User: How does this starting minibinder sit on SarR, an HTH-type transcriptional regulator from Staphylococcus aureus?

Target: SKINDINDLVNATFQVKKFFRDTKKKFNLNYEEIYILNHILRSESNEISSKEIAKCSEFKPYYLTKALQKLKDLKLLSKKRSLQDERTVIVYVTDTQKANIQKLISELEEYIKN

Starting binder: GPMSDEELEDFAYDFFEEASDDPEVMDLLNEDDLSDEQAKRLLRILARKLRRKLSGDEDAFYRIFKIIFDSTMPDGDFEAFYDSIQ

In silico complex, binder last:
């Protein structure tokens, strides 16, 4: 819990850095990719605009596109164009993909306890 | 009137996503860590695509490409790179 002083902050930062280092080694996923997977899983909809992800995450264009492309190549999500605005990219998942994301997030969460 | 900062950013996001359909761009995006040379190669491809999309509007090109460049090479020298691709 609480972060009350510099020692707390340093220790928490170390645990966060260790988590992402270890999960990168085990799963070949980085912070941006994990962020997007978690965001999708917590969404009530199976469709989310890439612009919503950008605004929530504050990922710059290169990092957002890079992460989305890797997750698409892994077949964890799909992309399509909005019917209302053909420039807008919609990230969407099938039921099978959402189940795969849930399983992956569950595996990642086991690393938090290390 | 001219595009707002938000409209320029939205355009840059949409453009980057569209450009990722190109296999050469996709291959570069799949590298874990881009070298400076790989980043410059990506930026040259993106510059050519962006110029075609903007049909010679150099002011729009400059402003949007700066967003793309700063995202891709945040420690790089934008003006030197921009001059190199004129």
């Amino acid at each position: 819990s609480k972060i009350n002083d510099i020692n707390d902050l340093v220790n928490a930062t170390f645990q966060v850095k260790k988590f992402f280092r270890d999960t990168k080694k085990k799963f070949n996923l980085n912070y941006e990719e994990i962020y997007i997977l978690n965001h999708i899983l917590r969404s009530e909809s199976n469709e989310i605009s890439s612009k919503e992800i950008a605004k929530c995450s504050e990922f710059k264009p290169y990092y957002l596109t890079k992460a989305l492309q890797k997750l698409k190549d892994l077949k964890l999500l799909s992309k399509k164009r909005s019917l209302q605005d053909e420039r807008t990219v919609i990230v969407y998942v099938t039921d099978t993909q959402k189940a795969n994301i849930q399983k992956l997030i569950s595996e990642l969460e086991e690393y938090i306890k290390n | 009137g001219p595009m707002s900062d938000e409209e320029l950013e939205d355009f840059a996001y949409d453009f980057f996503e569209e450009a990722s359909d190109d296999p050469e761009v996709m291959d570069l995006l799949n590298e874990d860590d881009l070298s400076d040379e790989q980043a410059k190669r990506l930026l040259r491809i993106l510059a050519r695509k962006l110029r075609r999309k903007l049909s010679g509007d150099e002011d729009a090109f400059y402003r949007i490409f700066k967003i793309i460049f700063d995202s891709t090479m945040p420690d790089g020298d934008f003006e030197a790179f921009y001059d190199s691709i004129q």

Reply: The binder's first helix lays Tyr13, Phe16 and Glu17 across the target surface around Pro61 and Thr65. Binder residues Leu29, Leu34, Leu42, Ser71 and Thr72 gather around target Tyr62, while acidic side chains meet nearby target lysines and an arginine. All structures and binding effects here, however plausible, are computed rather than measured. Each trial is compared with the reference, the best design so far.

User: What happens with binder edits Tyr13 to Phe, Ser20 to Asn, Asp32 to Trp and Ser71 to Leu?

Reply: Predicted affinity falls sharply, and no reliable pose emerges. The edits remove the hydroxyls of Tyr13 and Ser71, residues that hydrogen-bond to the target backbone, and Asp32's salt bridge to target Lys24. This trial cannot separate their effects.

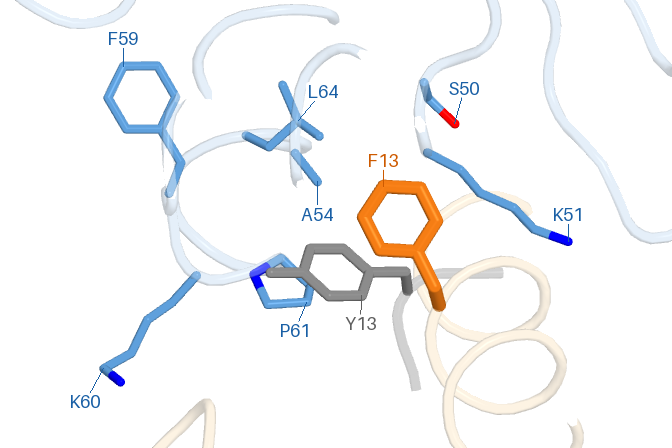
Tyr13 to Phe near target Phe59 and Pro61, with the old side chain gray, the new one orange and target residues blue. Dashes in these pictures mark polar contacts in a single prediction; the text goes by what most predictions agree on, which may be fewer bonds.

User: And Asp32 to Tyr alone?

Reply: Predicted binding is much weaker. This loop residue trades its salt bridge with target Lys24 for a hydrogen bond and packing, apparently a poor exchange. Binder Asp14 also loses its salt bridge to target Arg87.

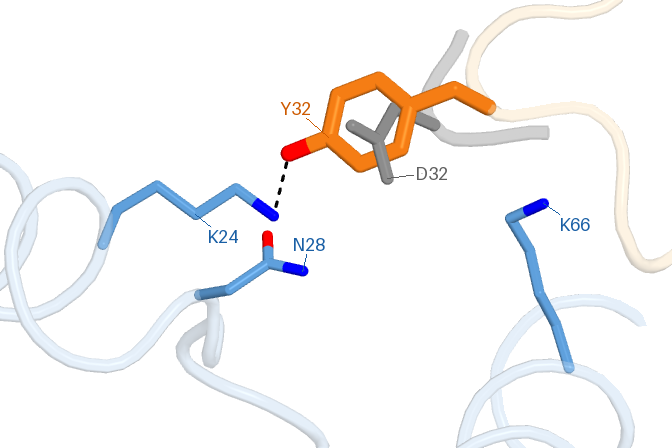
Asp32 to Tyr near target Lys24 and Lys66.

User: What about Thr72 to Val?

Reply: Predicted affinity rises, and this becomes the reference. Both side chains rest against target Tyr62 from the fourth helix. Valine replaces a hydroxyl with a methyl, which probably suits the aromatic ring better.

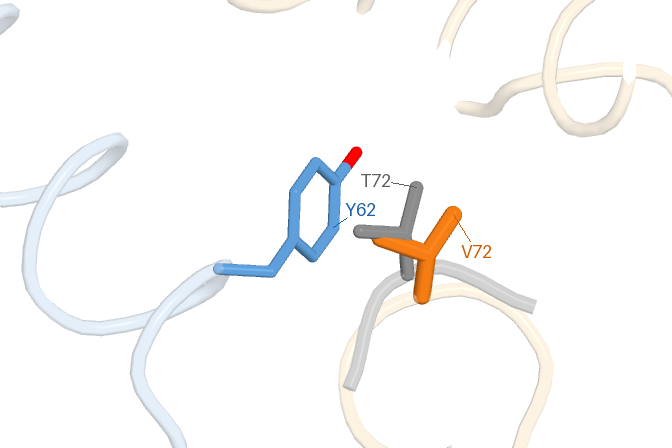
Thr72 to Val beside target Tyr62.

User: How does Asp14 to Asn fare?

Reply: It is predicted to be neutral and is not kept. Salt bridges from the first helix to target Lys51 and Arg87 disappear, but binder Glu6 and Asp10 pair with Lys51, perhaps compensating.

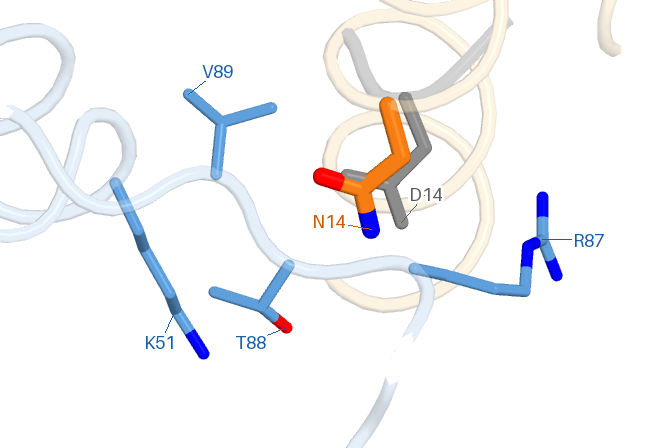
Asp14 to Asn near target Lys51 and Arg87.

User: What about Tyr13 to Val, Asp14 to Thr, Glu17 to Trp and Ser71 to Trp?

Reply: Together they are expected to hurt greatly, and the binder cannot be placed with confidence. Tyr13's broad packing, the salt bridges of Asp14 and Glu17, and Ser71's hydrogen bond are all at stake, so no single edit takes the blame.

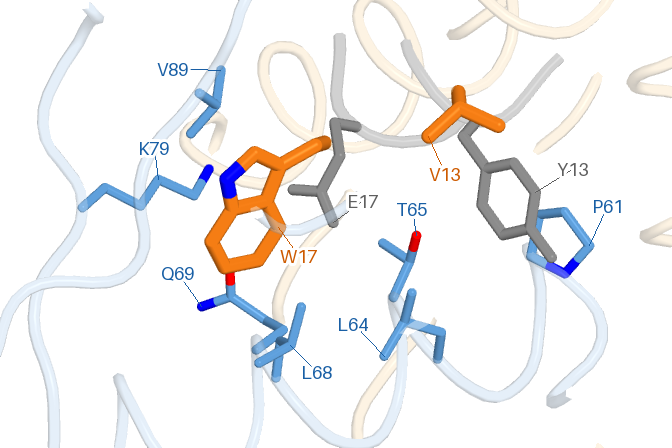
Glu17 to Trp and Tyr13 to Val near target Pro61, Thr65 and Lys79.

User: And Glu6 to Asn, Phe16 to Trp, Met26 to Gly and Asp32 to Lys?

Reply: Predicted binding is about the same, so the reference stands. Salt bridges to target Lys55 and Lys24 vanish, while Trp16 keeps phenylalanine's partners. New contacts from binder Gly26, Leu29 and Asn30 to target Gln69 may offset the losses.

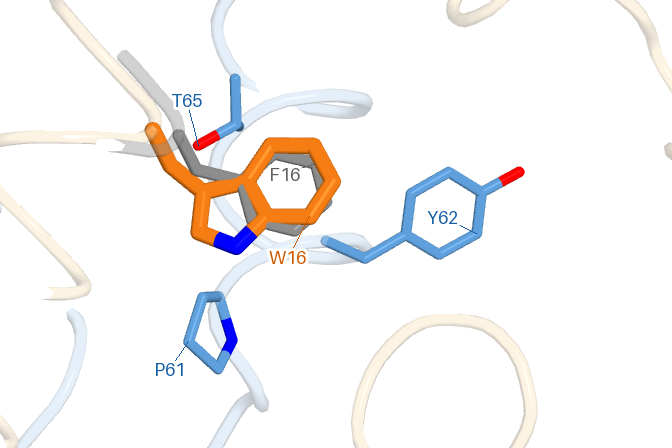
Phe16 to Trp near target Pro61, Tyr62 and Thr65.

User: What does Ser71 to Met do?

Reply: Predicted affinity falls steeply. Methionine lies against target Pro61 and Tyr62 but gives up serine's hydrogen bond to the Tyr62 backbone. Binder Tyr13 also loses its bond to target Phe59, suggesting that bulk on the fourth helix disturbs the neighboring fit.

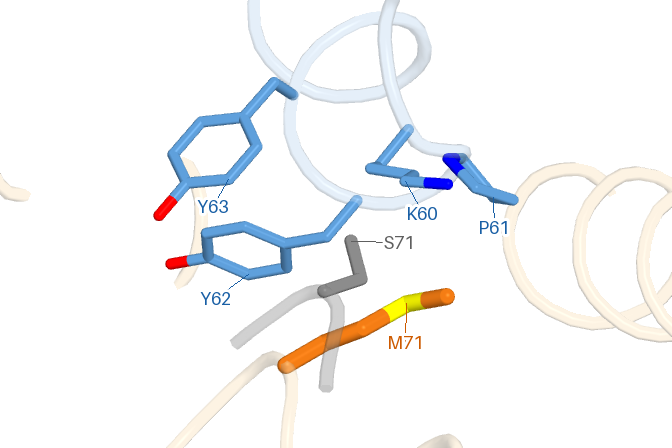
Ser71 to Met beside target Pro61 and Tyr62.

User: And Ser71 to Leu?

Reply: It is predicted to be strongly deleterious, with no dependable pose to inspect. Like methionine, leucine is larger than serine and lacks its hydroxyl, so this site probably needs a small hydrogen-bonding residue.

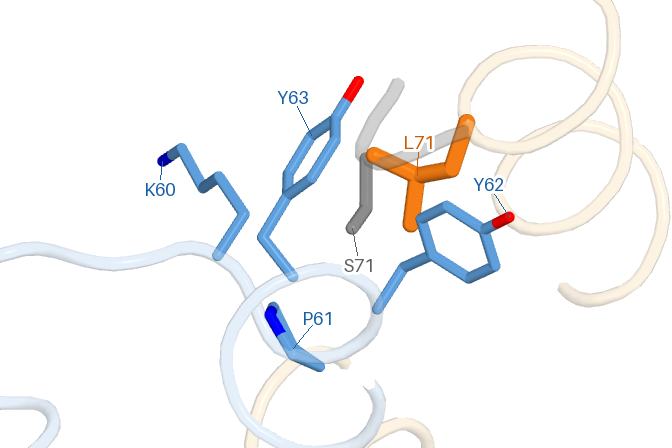
Ser71 to Leu beside target Pro61 and Tyr62.

User: How about Asp32 to Arg?

Reply: Predicted binding is weaker. A positive charge now sits near target Lys24 in place of the salt bridge, and repulsion is plausible. Lysine here is tolerated in the earlier combination, but it only grazes target Lys66, and its companion edits may mask a cost.

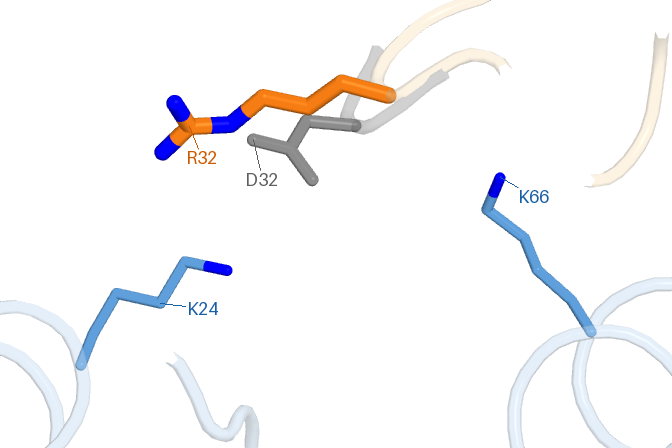
Asp32 to Arg near target Lys24 and Lys66.

User: What follows from Phe16 to Met?

Reply: This edit is expected to help, and it joins the reference. Methionine keeps the packing against target Pro61 and Thr65, though not Tyr62 in this model. A flexible chain may fit more easily, but the contacts alone do not explain the gain.

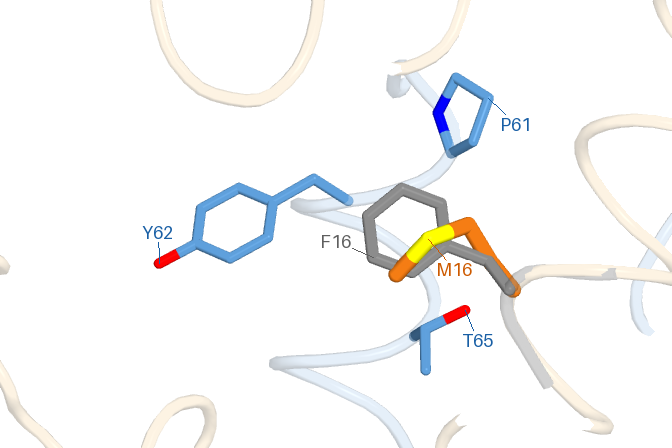
Phe16 to Met near target Pro61, Tyr62 and Thr65.

User: And Glu17 to Leu?

Reply: Predicted affinity holds steady, leaving the reference unchanged. Leucine still touches target Thr65 and Val89 but loses the hydrogen bond to Thr65 and the salt bridge to Lys79. New pairs, including binder Glu18 with target Arg81, may balance that.

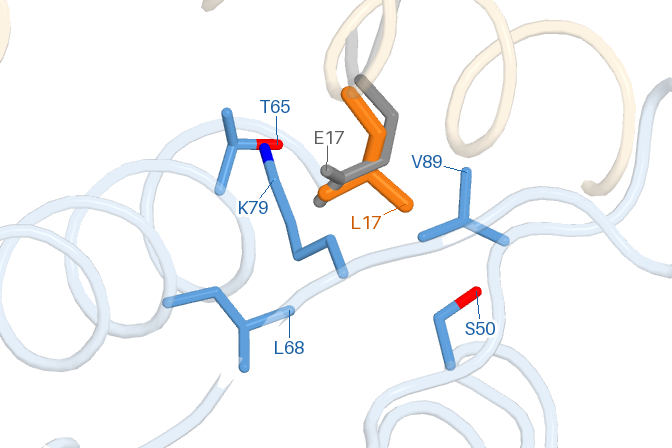
Glu17 to Leu near target Thr65, Lys79 and Val89.

User: What about Leu34 to Asp?

Reply: Predicted binding is slightly weaker. Aspartate gives up leucine's contact with target Tyr62, and its loop neighbors Glu31 and Asp32 let go of target Lys66 and Lys24. Leucine may help seat this loop.

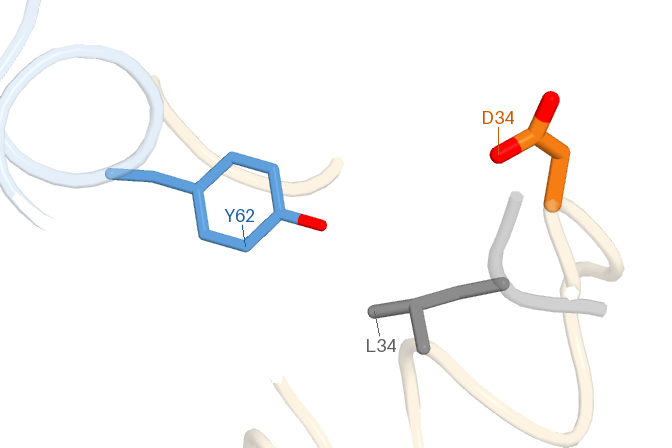
Leu34 to Asp near target Tyr62.

User: How do Glu17 to Leu, Ser20 to Ala, Met26 to Ala and Ser55 to Arg do together?

Reply: The set is predicted to be slightly beneficial, and all four edits carry forward. Leu17 keeps the packing on target Thr65 and Val89, and its backbone bonds to target Lys79, whose salt bridge passes to binder Asp21. Ala26 mostly withdraws from target Gln69, which binder Leu29 now touches. Ala20 only brushes the target, and Arg55 makes no lasting contact. No edit can be credited individually, and Leu17 alone appears neutral.

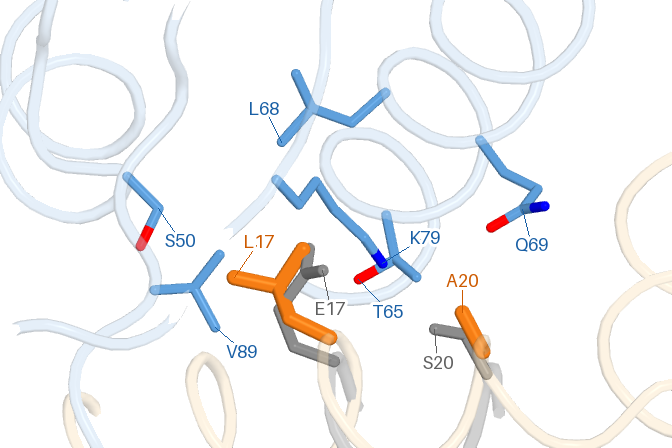
Glu17 to Leu and Ser20 to Ala near target Thr65, Gln69 and Lys79.

User: What does Leu42 to Glu do?

Reply: Predicted affinity falls. This third-helix position loses its contact with target Tyr62, and salt bridges to target Arg87 and Lys79 also go. A charge probably fits poorly in the nonpolar cluster around the ring.

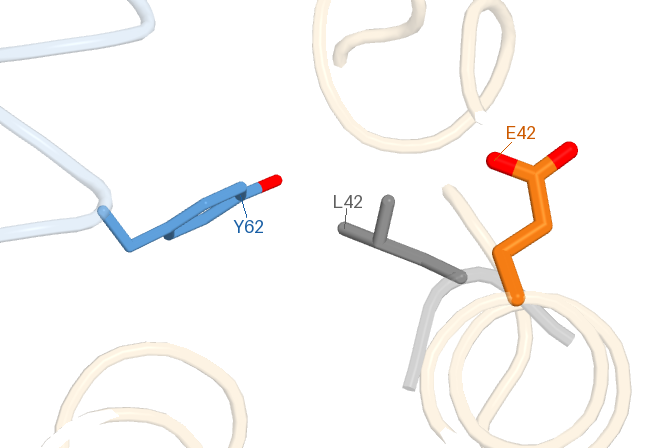
Leu42 to Glu near target Tyr62.

User: And Leu34 to Trp?

Reply: It is expected to hurt. Tryptophan still reaches target Tyr62, but binder Leu29 loses its packing against target Lys66 and Gln69. The larger side chain may displace its neighbors.

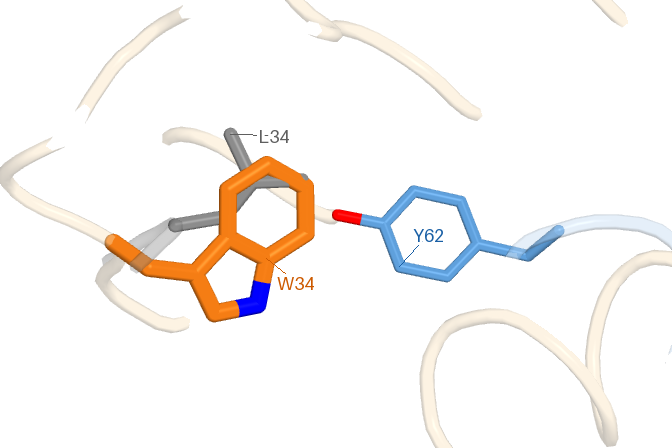
Leu34 to Trp beside target Tyr62.

User: How about Leu17 to Ile?

Reply: The edit is predicted to be neutral and is not adopted. Isoleucine adds packing against target Leu68 and Lys79, while binder Asp14 shifts from target Arg87 toward Ser50, Thr88 and Val89. Extra contacts need not mean higher predicted affinity.

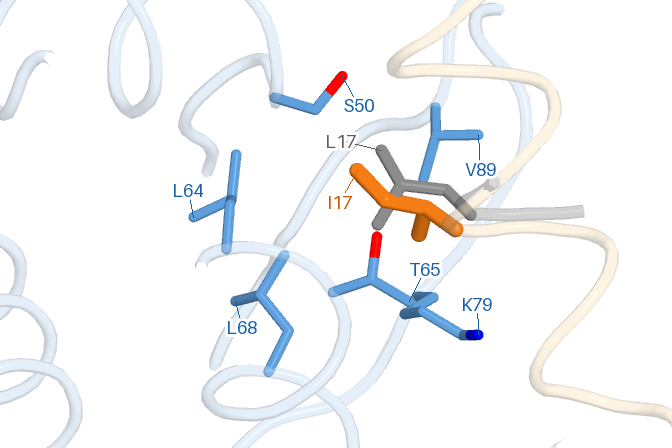
Leu17 to Ile near target Thr65, Leu68, Lys79 and Val89.

User: What about Leu17 to Glu, Ala20 to Ser, Asn30 to Gly and Leu34 to Glu?

Reply: Predicted binding is weaker. Glu17 regains its salt bridge to target Lys79 and Ser20 stays marginal, while Gly30 loses the hydrogen bond to target Asp73. Glu34 leaves target Tyr62 to pair with Lys66. The result fits the other Leu34 trials, though it isolates no cause.

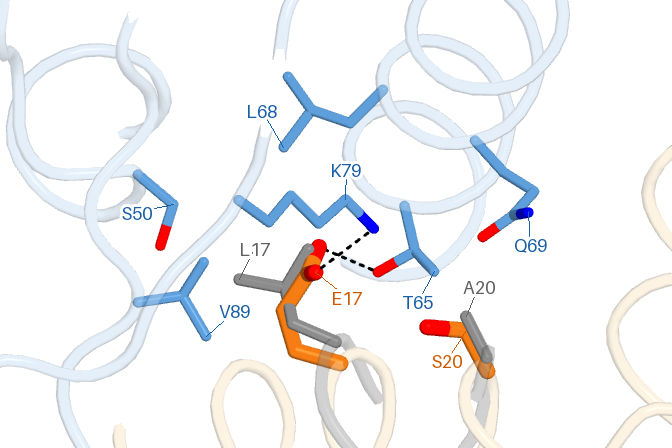
Leu17 to Glu and Ala20 to Ser near target Thr65, Gln69 and Lys79.

User: And Val72 to Ile?

Reply: Predicted affinity is essentially unchanged, so valine stays. Isoleucine also rests against target Tyr62, and its extra carbon seems to add nothing.

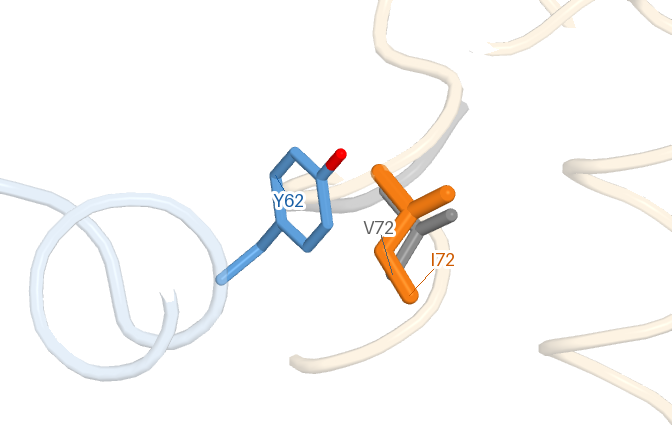
Val72 to Ile beside target Tyr62.

User: Which design ranks best overall?

Reply: It is the reference carrying Phe16 to Met, Glu17 to Leu, Ser20 to Ala, Met26 to Ala, Ser55 to Arg and Thr72 to Val. Its predicted binding is much stronger than the starting design's, and its interface is modelled with confidence.

Sequence: GPMSDEELEDFAYDFMLEAADDPEVADLLNEDDLSDEQAKRLLRILARKLRRKLRGDEDAFYRIFKIIFDSVMPDGDFEAFYDSIQ

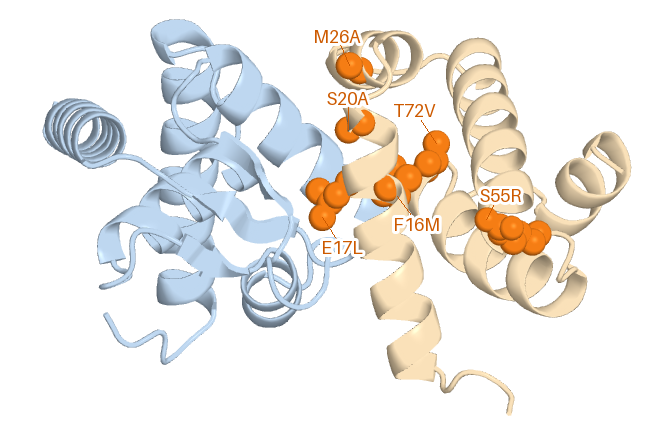
The whole final complex, with the target pale blue, the binder pale orange and side chains that differ from the start as orange spheres.

User: What does this target want from a binder?

Reply: The predictions favor moderately sized nonpolar side chains around target Pro61, Tyr62 and Thr65: methionine at binder position 16, leucine at 34 and 42, and valine or isoleucine at 72. They strongly favor keeping the small Ser71, which hydrogen-bonds to the target backbone. Binder Tyr13 and Leu29 also pack broadly, though neither is edited alone.

Around this core, the predictions favor Asp32 opposite target Lys24. Binder position 14 accepts aspartate or asparagine, and 17 accepts glutamate, leucine or isoleucine. They argue against bulk at 71, tyrosine or arginine at 32, acidic residues at 34 or 42, and tryptophan at 34.